# Mutating a minibinder against a Bacillales FMN reductase-like protein

The target is an NADPH-dependent FMN reductase-like domain-containing protein from Bacillales.

Target sequence: MTPPIHVLGLLGSLRQNSRTELALNRCLEAAQQEGAETSIFDARRSPLPFCDGRDDQSLYPEAVHELRRQVAQTDALVFASPEYIGSYSAAIKNMLDFLGPDHLRGKIAGVIGVAADHSASNTVYHLSNILLRCGCWVVPIHAQIPASEIIFQQPDSASAQKLLSILDALGRDIVVTVHRHHSSKSKA

Starting binder: MSKEAYEKALALYKKGNELAQSDDEDDRQEADRIFGKLMSALLEASENDEKFKKLFDEIFDRYYSK

This is the structural model for those sequences.
């Protein structure tokens, strides 16, 4: 019996009513429908300090150790960030500062960028580049989600559903990619 | 009125397409901004007008469905 695939969402928004969280949840729901178990690391509940480059990492607070444990235990990650000032949030970058290649190499990764009245393409490109540098396998779905204010207020409209389907495709493709990775390892 | 809004959206789409093909990174960034604004504006209009829906779908298919 193979245990279910696990997908960890990293939420790059600290806002109370985060549209980035709604986008991440939609993606993870699609992963669940594909058979995955999911969870979210939420810095609003587990606040992280800034990474200060200290030598003795055992002195990091528990939130850092918990982040690293959750990353170690997951098959795939989804990094979700609003686009702030033309790029990803400080919150998602700070999580990455504690992870790097030592914790991310070989992981399957998806990226979500979210914006209200412009493209979130810079967020997706910049995060994807960081993840490739960390040795991740980045799923090739460019999940830049525009019109975030309107989409989540009117989710039933045909146009909103078309945009939200990008998140559904990402969630499914992450799980399919993990399965393909595991299957290719078992072939002789 | 609806015709005026549609013509404005088409003009922005045409401008965005031209900028997207530019060698200048700043122009390509402006194209991305234009398309994001168009998707926001067209989302509501597309609910009740087939011309707006077709334009929304064309932009989606060309720049967002990857």
């Amino acid at each position: 019996m193979t245990p279910p695939i696990h997908v960890l969402g990293l939420l790059g928004s600290l806002r109370q009513n985060s549209r980035t969280e709604l986008a991440l949840n939609r993606c993870l729901e699609a992963a669940q429908q594909e058979g995955a178990e999911t969870s979210i690391f939420d810095a609003r509940r587990s606040p992280l300090p800034f990474c200060d480059g200290r030598d003795d990492q055992s002195l990091y607070p528990e939130a850092v150790h918990e982040l690293r444990r959750q990353v170690a235990q997951t098959d795939a990650l989804v990094f979700a960030s609003p686009e702030y000032i033309g790029s990803y949030s400080a919150a998602i970058k700070n999580m990455l500062d504690f992870l790097g290649p030592d914790h991310l190499r070989g992981k399957i990764a998806g990226v979500i960028g979210v914006a209200a009245d412009h493209s979130a393409s810079n967020t997706v490109y910049h995060l994807s580049n960081i993840l490739l540098r960390c040795g991740c396998w980045v799923v090739p779905i460019h999940a830049q989600i525009p019109a975030s204010e309107i989409i989540f207020q009117q989710p039933d409209s045909a146009s909103a559903q078309k945009l939200l389907s990008i998140l559904d495709a990402l969630g499914r493709d992450i799980v399919v990619t993990v399965h393909r990775h595991h299957s290719s390892k078992s072939k002789a | 009125m609806s015709k005026e809004a549609y013509e404005k959206a088409l003009a922005l789409y045409k401008k965005g397409n031209e900028l997207a093909q530019s060698d200048d990174e700043d122009d390509r960034q402006e194209a991305d901004r234009i398309f994001g604004k168009l998707m926001s504006a067209l989302l509501e209009a597309s609910e009740n007008d087939e011309k707006f829906k077709k334009l929304f779908d064309e932009i989606f298919d060309r720049y967002y469905s990857k």

All structures and binding outcomes here are computed predictions, not measurements.

## Asp32Met

Problem: Is Asp32Met, in helix 2 of the starting binder, a gain, a loss or a wash?

Solution: A predicted gain. Asp32 hydrogen bonds to the target's Ser121, whereas methionine rests against it, and binder Asp57 gains packing against target Lys162. The site may suit a flexible nonpolar chain better than a carboxylate, which is costly to shield from water. This variant becomes the template, the best design so far and the basis for further mutations.

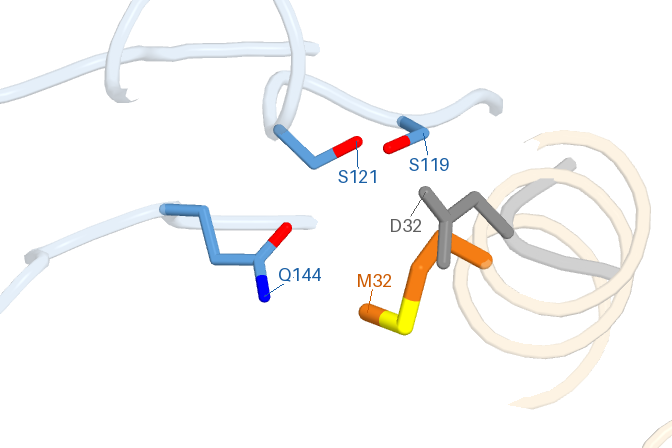
Asp32Met near target Ser119, Ser121 and Gln144, with the old side chain gray, the new one orange and target residues blue. In every panel, a dashed line is a polar contact in that particular model; a bond that most other predictions lack is treated as absent in the text.

## Leu43Ile and Glu47Asp

Problem: Say what Leu43Ile and Glu47Asp, both in helix 2, do to the interaction.

Solution: They are predicted to tighten it. Ile43 keeps leucine's contact with target Ile150 and also reaches Leu163. The shorter Asp47 hydrogen bonds to the target's Ser157 and Ser159 and to the backbone of Ala158 and Ser159. Either the nonpolar fit or the polar network could be responsible, and both mutations enter the template.

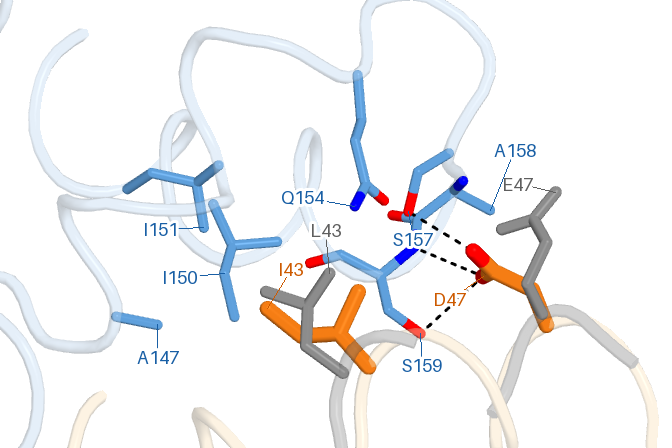
Leu43Ile and Glu47Asp with target residues including Ile150, Ser157, Ala158 and Ser159.

## Ser46Lys and Tyr64Val

Problem: Would Ser46Lys in helix 2 and Tyr64Val in helix 3 disrupt binding?

Solution: Yes, predicted binding is severely disrupted, and no reliable complex emerges. In the template, Ser46 hydrogen bonds to target Ser159, and Tyr64 lies against target Gln144 and Pro146. Lysine may crowd the first site while valine falls short of the second, but their effects cannot be separated.

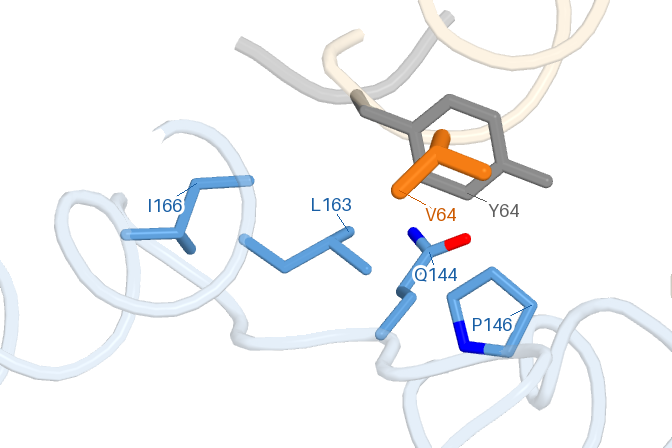
Tyr64Val beside target Gln144, Pro146, Leu163 and Ile166.

## Phe60Gln and Tyr64Thr

Problem: Rate Phe60Gln with Tyr64Thr as a modification to helix 3.

Solution: Very harmful, most likely, as the binder has no convincing predicted placement. Phe60 normally nestles against the target's Lys162, Leu163 and Ile166, while Tyr64 covers its Gln144 and Pro146. Exchanging both rings for smaller polar groups probably removes much of the nonpolar surface that this helix buries.

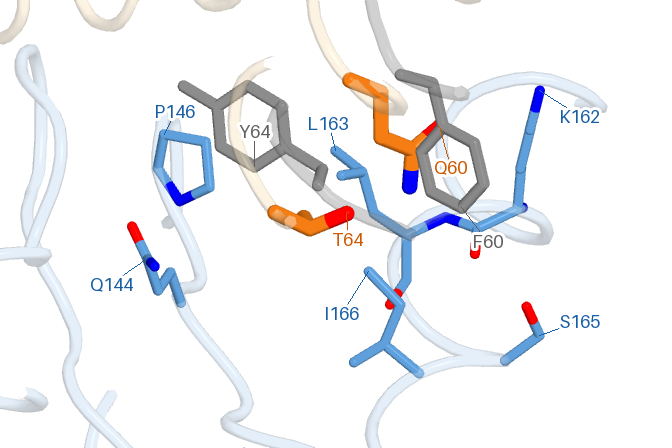
Phe60Gln and Tyr64Thr with target residues including Gln144, Pro146, Leu163 and Ile166.

## Phe56Met and Lys66Thr

Problem: Is the variant with Phe56Met in helix 3 and Lys66Thr at the C-terminus a stronger binder?

Solution: No, it is predicted to be far weaker, with no dependable bound arrangement. Phe56 sits against target Ser159 and Leu163, whereas Lys66 only grazes target Ile141 and His142. Losing the flat, rigid ring is thus the likelier cause, although the pairing leaves that unproven.

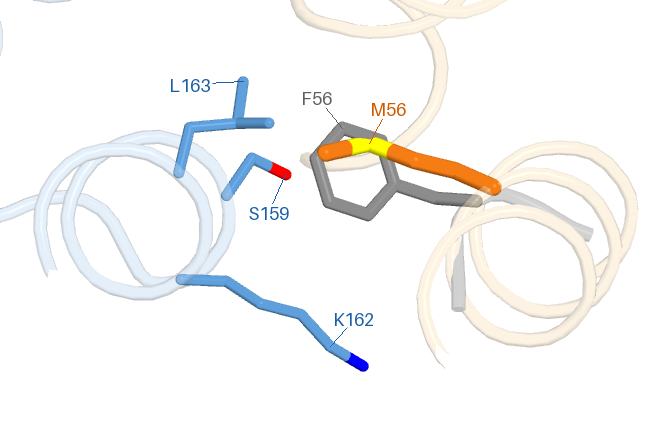
Phe56Met beside target Ser159, Lys162 and Leu163.

## Asp57Glu and Lys66Ala

Problem: A quick check on Asp57Glu in helix 3 with terminal Lys66Ala: gain, loss or wash?

Solution: A large predicted loss. Asp57 forms a salt bridge with target Lys162, but Glu57 merely leans on that lysine, as binder Phe56 now does too. Ala66 gives up faint contacts with target Ile141 and His142. Glutamate's extra methylene may misplace the charge, though the terminal mutation could also contribute.

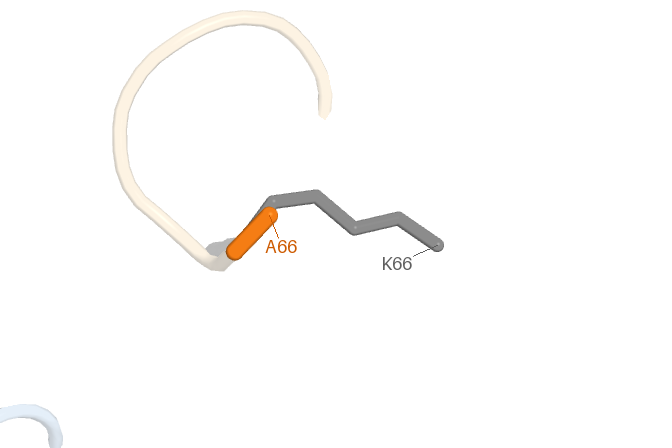
Lys66Ala, with no target residue close enough to be drawn.

## Ile43Lys

Problem: What does Ile43Lys, in helix 2, do to the interaction?

Solution: It loosens the modelled interaction drastically, leaving the binder's placement uncertain. Ile43 fits against the target's Ile150 and Leu163. Lysine would bring a charge into this hydrophobic patch, probably with nothing to compensate for the water it loses. As the only mutation, it accounts for the decline.

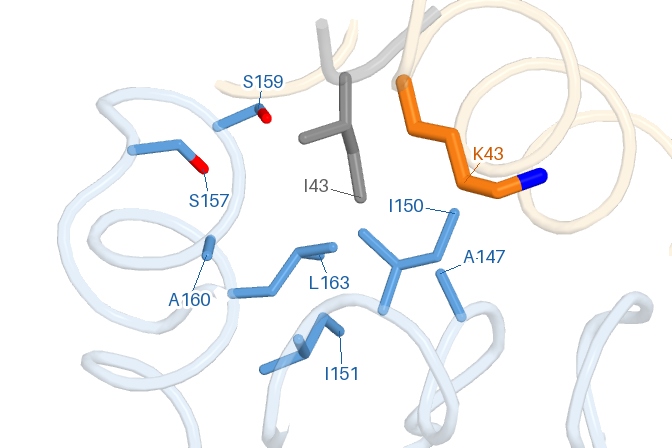
Ile43Lys among target residues including Ile150, Ile151, Ala160 and Leu163.

## Met32Ser and Phe56Ser

Problem: Would Met32Ser in helix 2 and Phe56Ser in helix 3 disrupt binding?

Solution: Yes, severely, according to the prediction, which yields no trustworthy complex. Met32 contacts target Ser121, and Phe56 covers target Ser159 and Leu163. Serine is probably too small and polar to replace that packing, but each mutation's share is unknown.

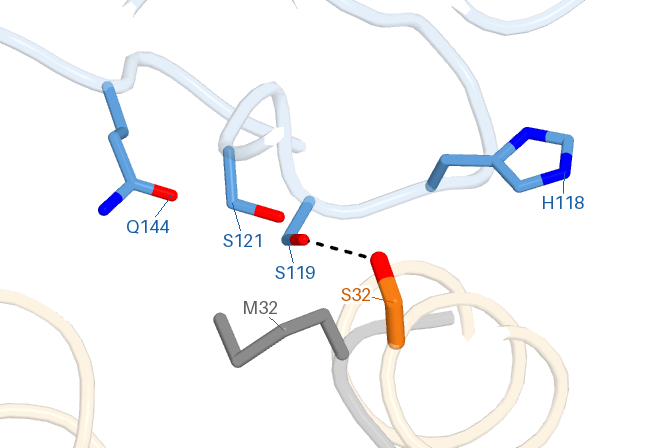
Met32Ser near target His118, Ser119, Ser121 and Gln144.

## Lys37Asn and Ser46Ala

Problem: Rate Lys37Asn with Ser46Ala as a modification to helix 2.

Solution: Most likely beneficial to predicted binding. Lys37 only brushes target Asp117, whereas the Asn37 amide hydrogen bonds to the backbone of target Ser119. Ala46 gives up the hydrogen bond to target Ser159.

Elsewhere, binder Glu25 and Gln29 engage target Tyr125, and the backbone of binder Arg33 bonds to target Ser121, while binder Met39, Ser40 and Asp47 each lose some packing. The helix seems to settle differently, with a better hold at its early end. Neither mutation can be credited alone, and both join the template.

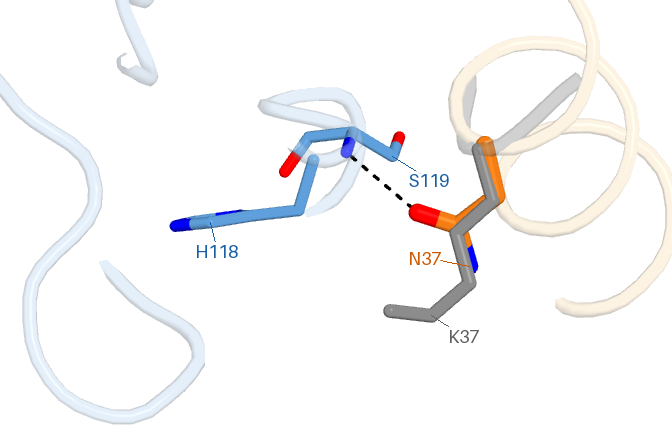
Lys37Asn near target His118 and Ser119, with the old binder laid onto the new pose.

## Arg33Ile and Phe60Glu

Problem: Does combining Arg33Ile in helix 2 with Phe60Glu in helix 3 make a stronger binder?

Solution: No, the expected binding is far weaker, and the bound geometry is unresolved. Arg33 bonds to target Ser121 through its backbone, which isoleucine could in principle also do. Suspicion therefore falls more on Glu60, which puts a charge where a ring meets the target's Leu163 and Ile166.

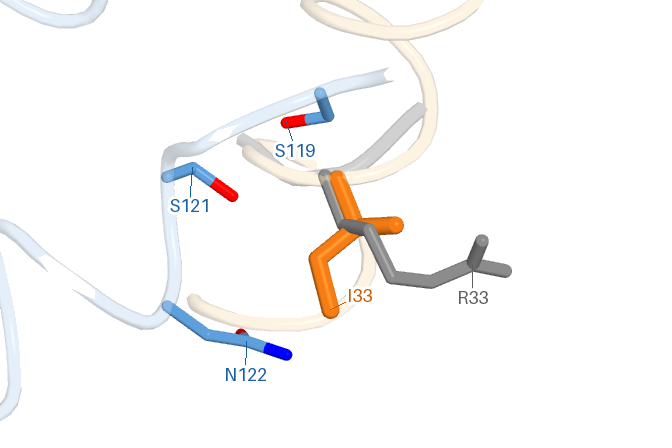
Arg33Ile near target Ser119, Ser121 and Asn122, with the variant laid onto the earlier design's pose.

## Tyr63Leu

Problem: Is Tyr63Leu, in helix 3, a gain, a loss or a wash?

Solution: A predicted wash. Leucine keeps tyrosine's contact with target Gln144 but not with Ser121. Binder Met32 picks up target Tyr125, His142 and Gln144, while binder Glu25 loses its hydrogen bond to Tyr125. These shifts may cancel out, and the template keeps Tyr63.

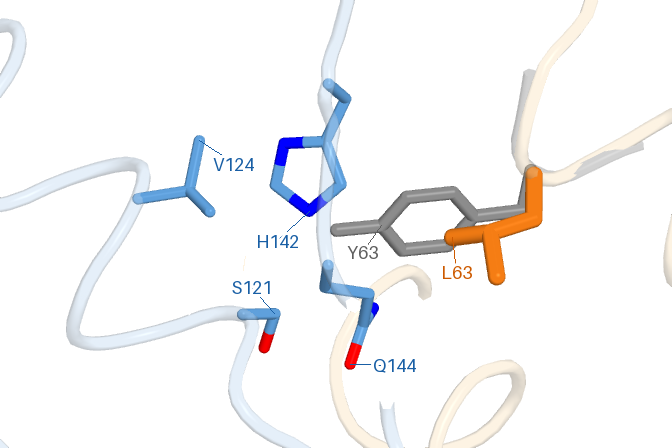
Tyr63Leu beside target Ser121, Val124, His142 and Gln144.

## Phe60Trp

Problem: Say what Phe60Trp, in helix 3, does to the interaction.

Solution: It is predicted to loosen it. Tryptophan stays against target Lys162 and adds a hydrogen bond to its backbone, but loses phenylalanine's contacts with target Leu163 and Ile166. Binder Met32 gains contacts, while Glu25, Arg33 and Tyr63 lose some. The larger ring apparently fits the hydrophobic patch less well, and the added bond does not make up for it.

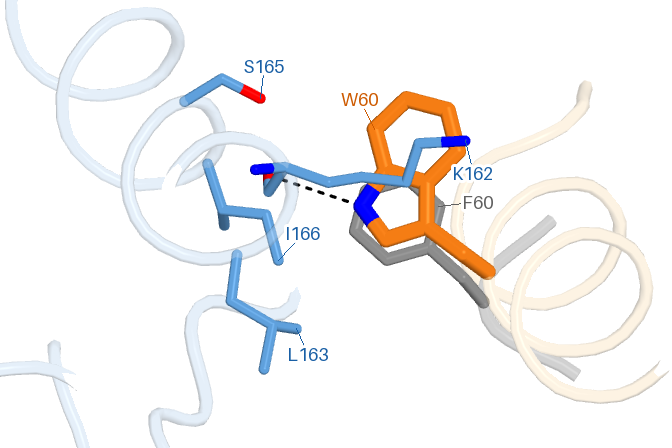
Phe60Trp beside target Lys162, Leu163, Ser165 and Ile166.

## Phe60Glu and Lys66Leu

Problem: Would Phe60Glu in helix 3, with terminal Lys66Leu, disrupt binding?

Solution: Yes, computed binding drops steeply, and no credible docking results. Lys66 has no lasting target contact in this template, which again points to position 60. Glutamate might seem a natural partner for target Lys162, but covering the neighboring Leu163 and Ile166 appears to matter more.

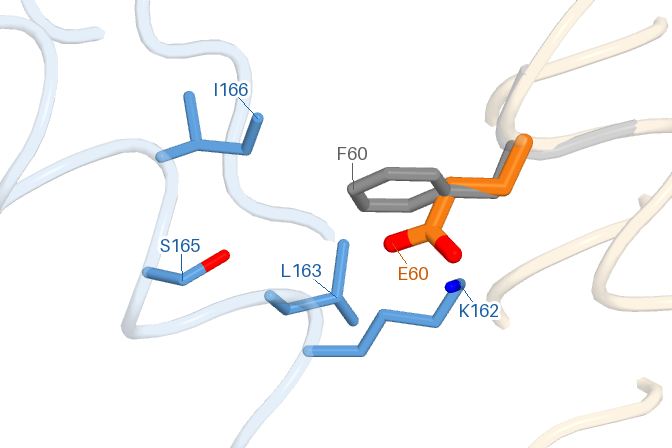
Phe60Glu near target Lys162, Leu163 and Ile166, with the variant laid onto the earlier design's pose.

## Gln29Arg and Ser40Ala

Problem: Rate Gln29Arg with Ser40Ala as a modification to helix 2.

Solution: Most likely neutral for predicted binding. Arg29 lies against target Tyr125, as glutamine does. Ala40 loses serine's hydrogen bond to the backbone of target Asp117, but still touches the target's Asp117 and Pro146 and adds His118. Snug packing may offset the missing bond. Neither mutation is carried forward.

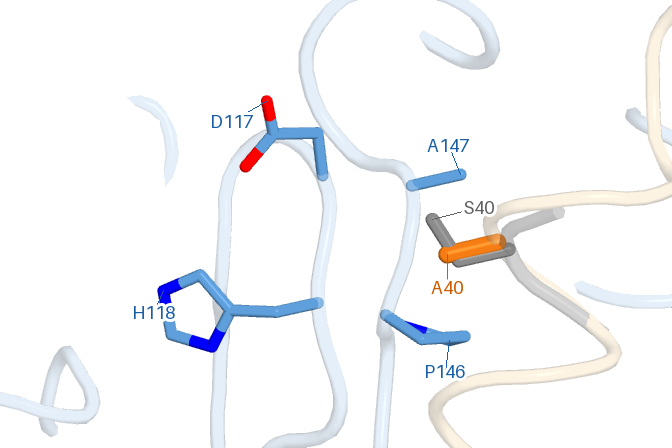
Ser40Ala beside target Asp117, His118, Pro146 and Ala147.

## Ser40Phe and Phe56Leu

Problem: Is the variant with Ser40Phe in helix 2 and Phe56Leu in helix 3 a stronger binder?

Solution: No, it is modelled as far weaker. Phe40 reaches target Ala147 and Ile150 but gives up the backbone bond to target Asp117 and the contact with Pro146. Leu56 keeps target Leu163 and loses Ser159. Contacts also shift elsewhere, with binder Arg33 and Tyr63 releasing target Ser121. Bulk at position 40 may displace the helix, or leucine may underfill the ring's site, or both.

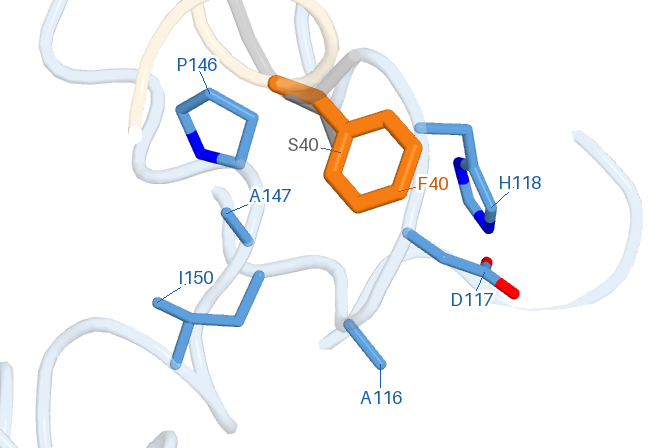
Ser40Phe among target residues including Asp117, Pro146, Ala147 and Ile150.

## Gln29Phe and Phe56His

Problem: A quick check on Gln29Phe in helix 2 with Phe56His in helix 3: gain, loss or wash?

Solution: A large predicted loss, with no well-defined complex. Gln29 rests on target Tyr125, and Phe56 on target Ser159 and Leu163. Histidine's smaller, polar ring may suit Leu163 poorly, in keeping with the other replacements at position 56, but Phe29 could share the blame.

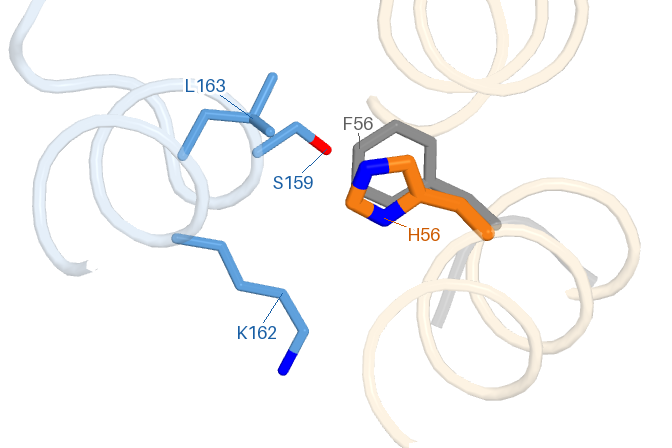
Phe56His near target Ser159, Lys162 and Leu163, with the variant laid onto the earlier design's pose.

## What this target wants from a binder

The overall best design carries Asp32Met, Lys37Asn, Leu43Ile, Ser46Ala and Glu47Asp. It is predicted to bind far better than the start, through a confidently modelled interface.

Final sequence: MSKEAYEKALALYKKGNELAQSDDEDDRQEAMRIFGNLMSALIEAADNDEKFKKLFDEIFDRYYSK

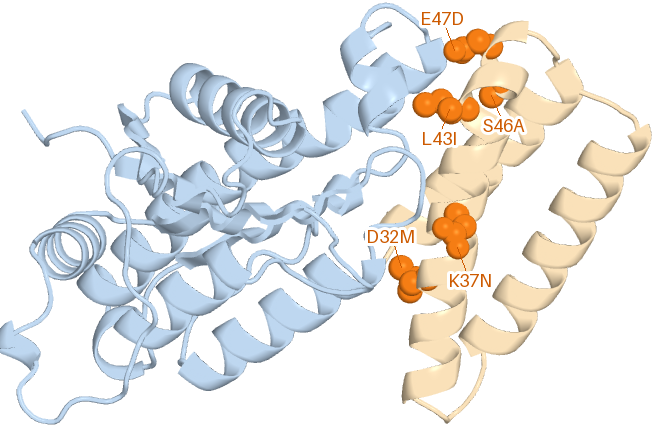
The whole final complex, with the target pale blue, the binder pale orange and side chains that differ from the start as orange spheres.

The predictions favor a hydrophobic center in which binder Ile43, Phe56 and Phe60 cover the target's Ile150, Leu163 and Ile166. Binder Tyr64 extends this patch and hydrogen bonds to the backbone of target Gln144. Single mutations support a branched nonpolar chain at 43 and phenylalanine at 60, while the case for rings at 56 and 64 rests on paired mutations.

Around that center, they favor short polar side chains: Asp47 for target Ser157 and Ser159, Asn37 for the backbone of target Ser119, and Asp57 beside target Lys162. Small residues appear to suit binder positions 40 and 46. Methionine is preferred to aspartate at 32, although it is not among the final design's main contacts. There seems to be some latitude for arginine at 29 and leucine at 63.

The predictions argue against lysine at 43, glutamate or tryptophan at 60 and, less certainly, bulk at 40 or 46, a longer acid at 57, and replacing the rings at 56 and 64.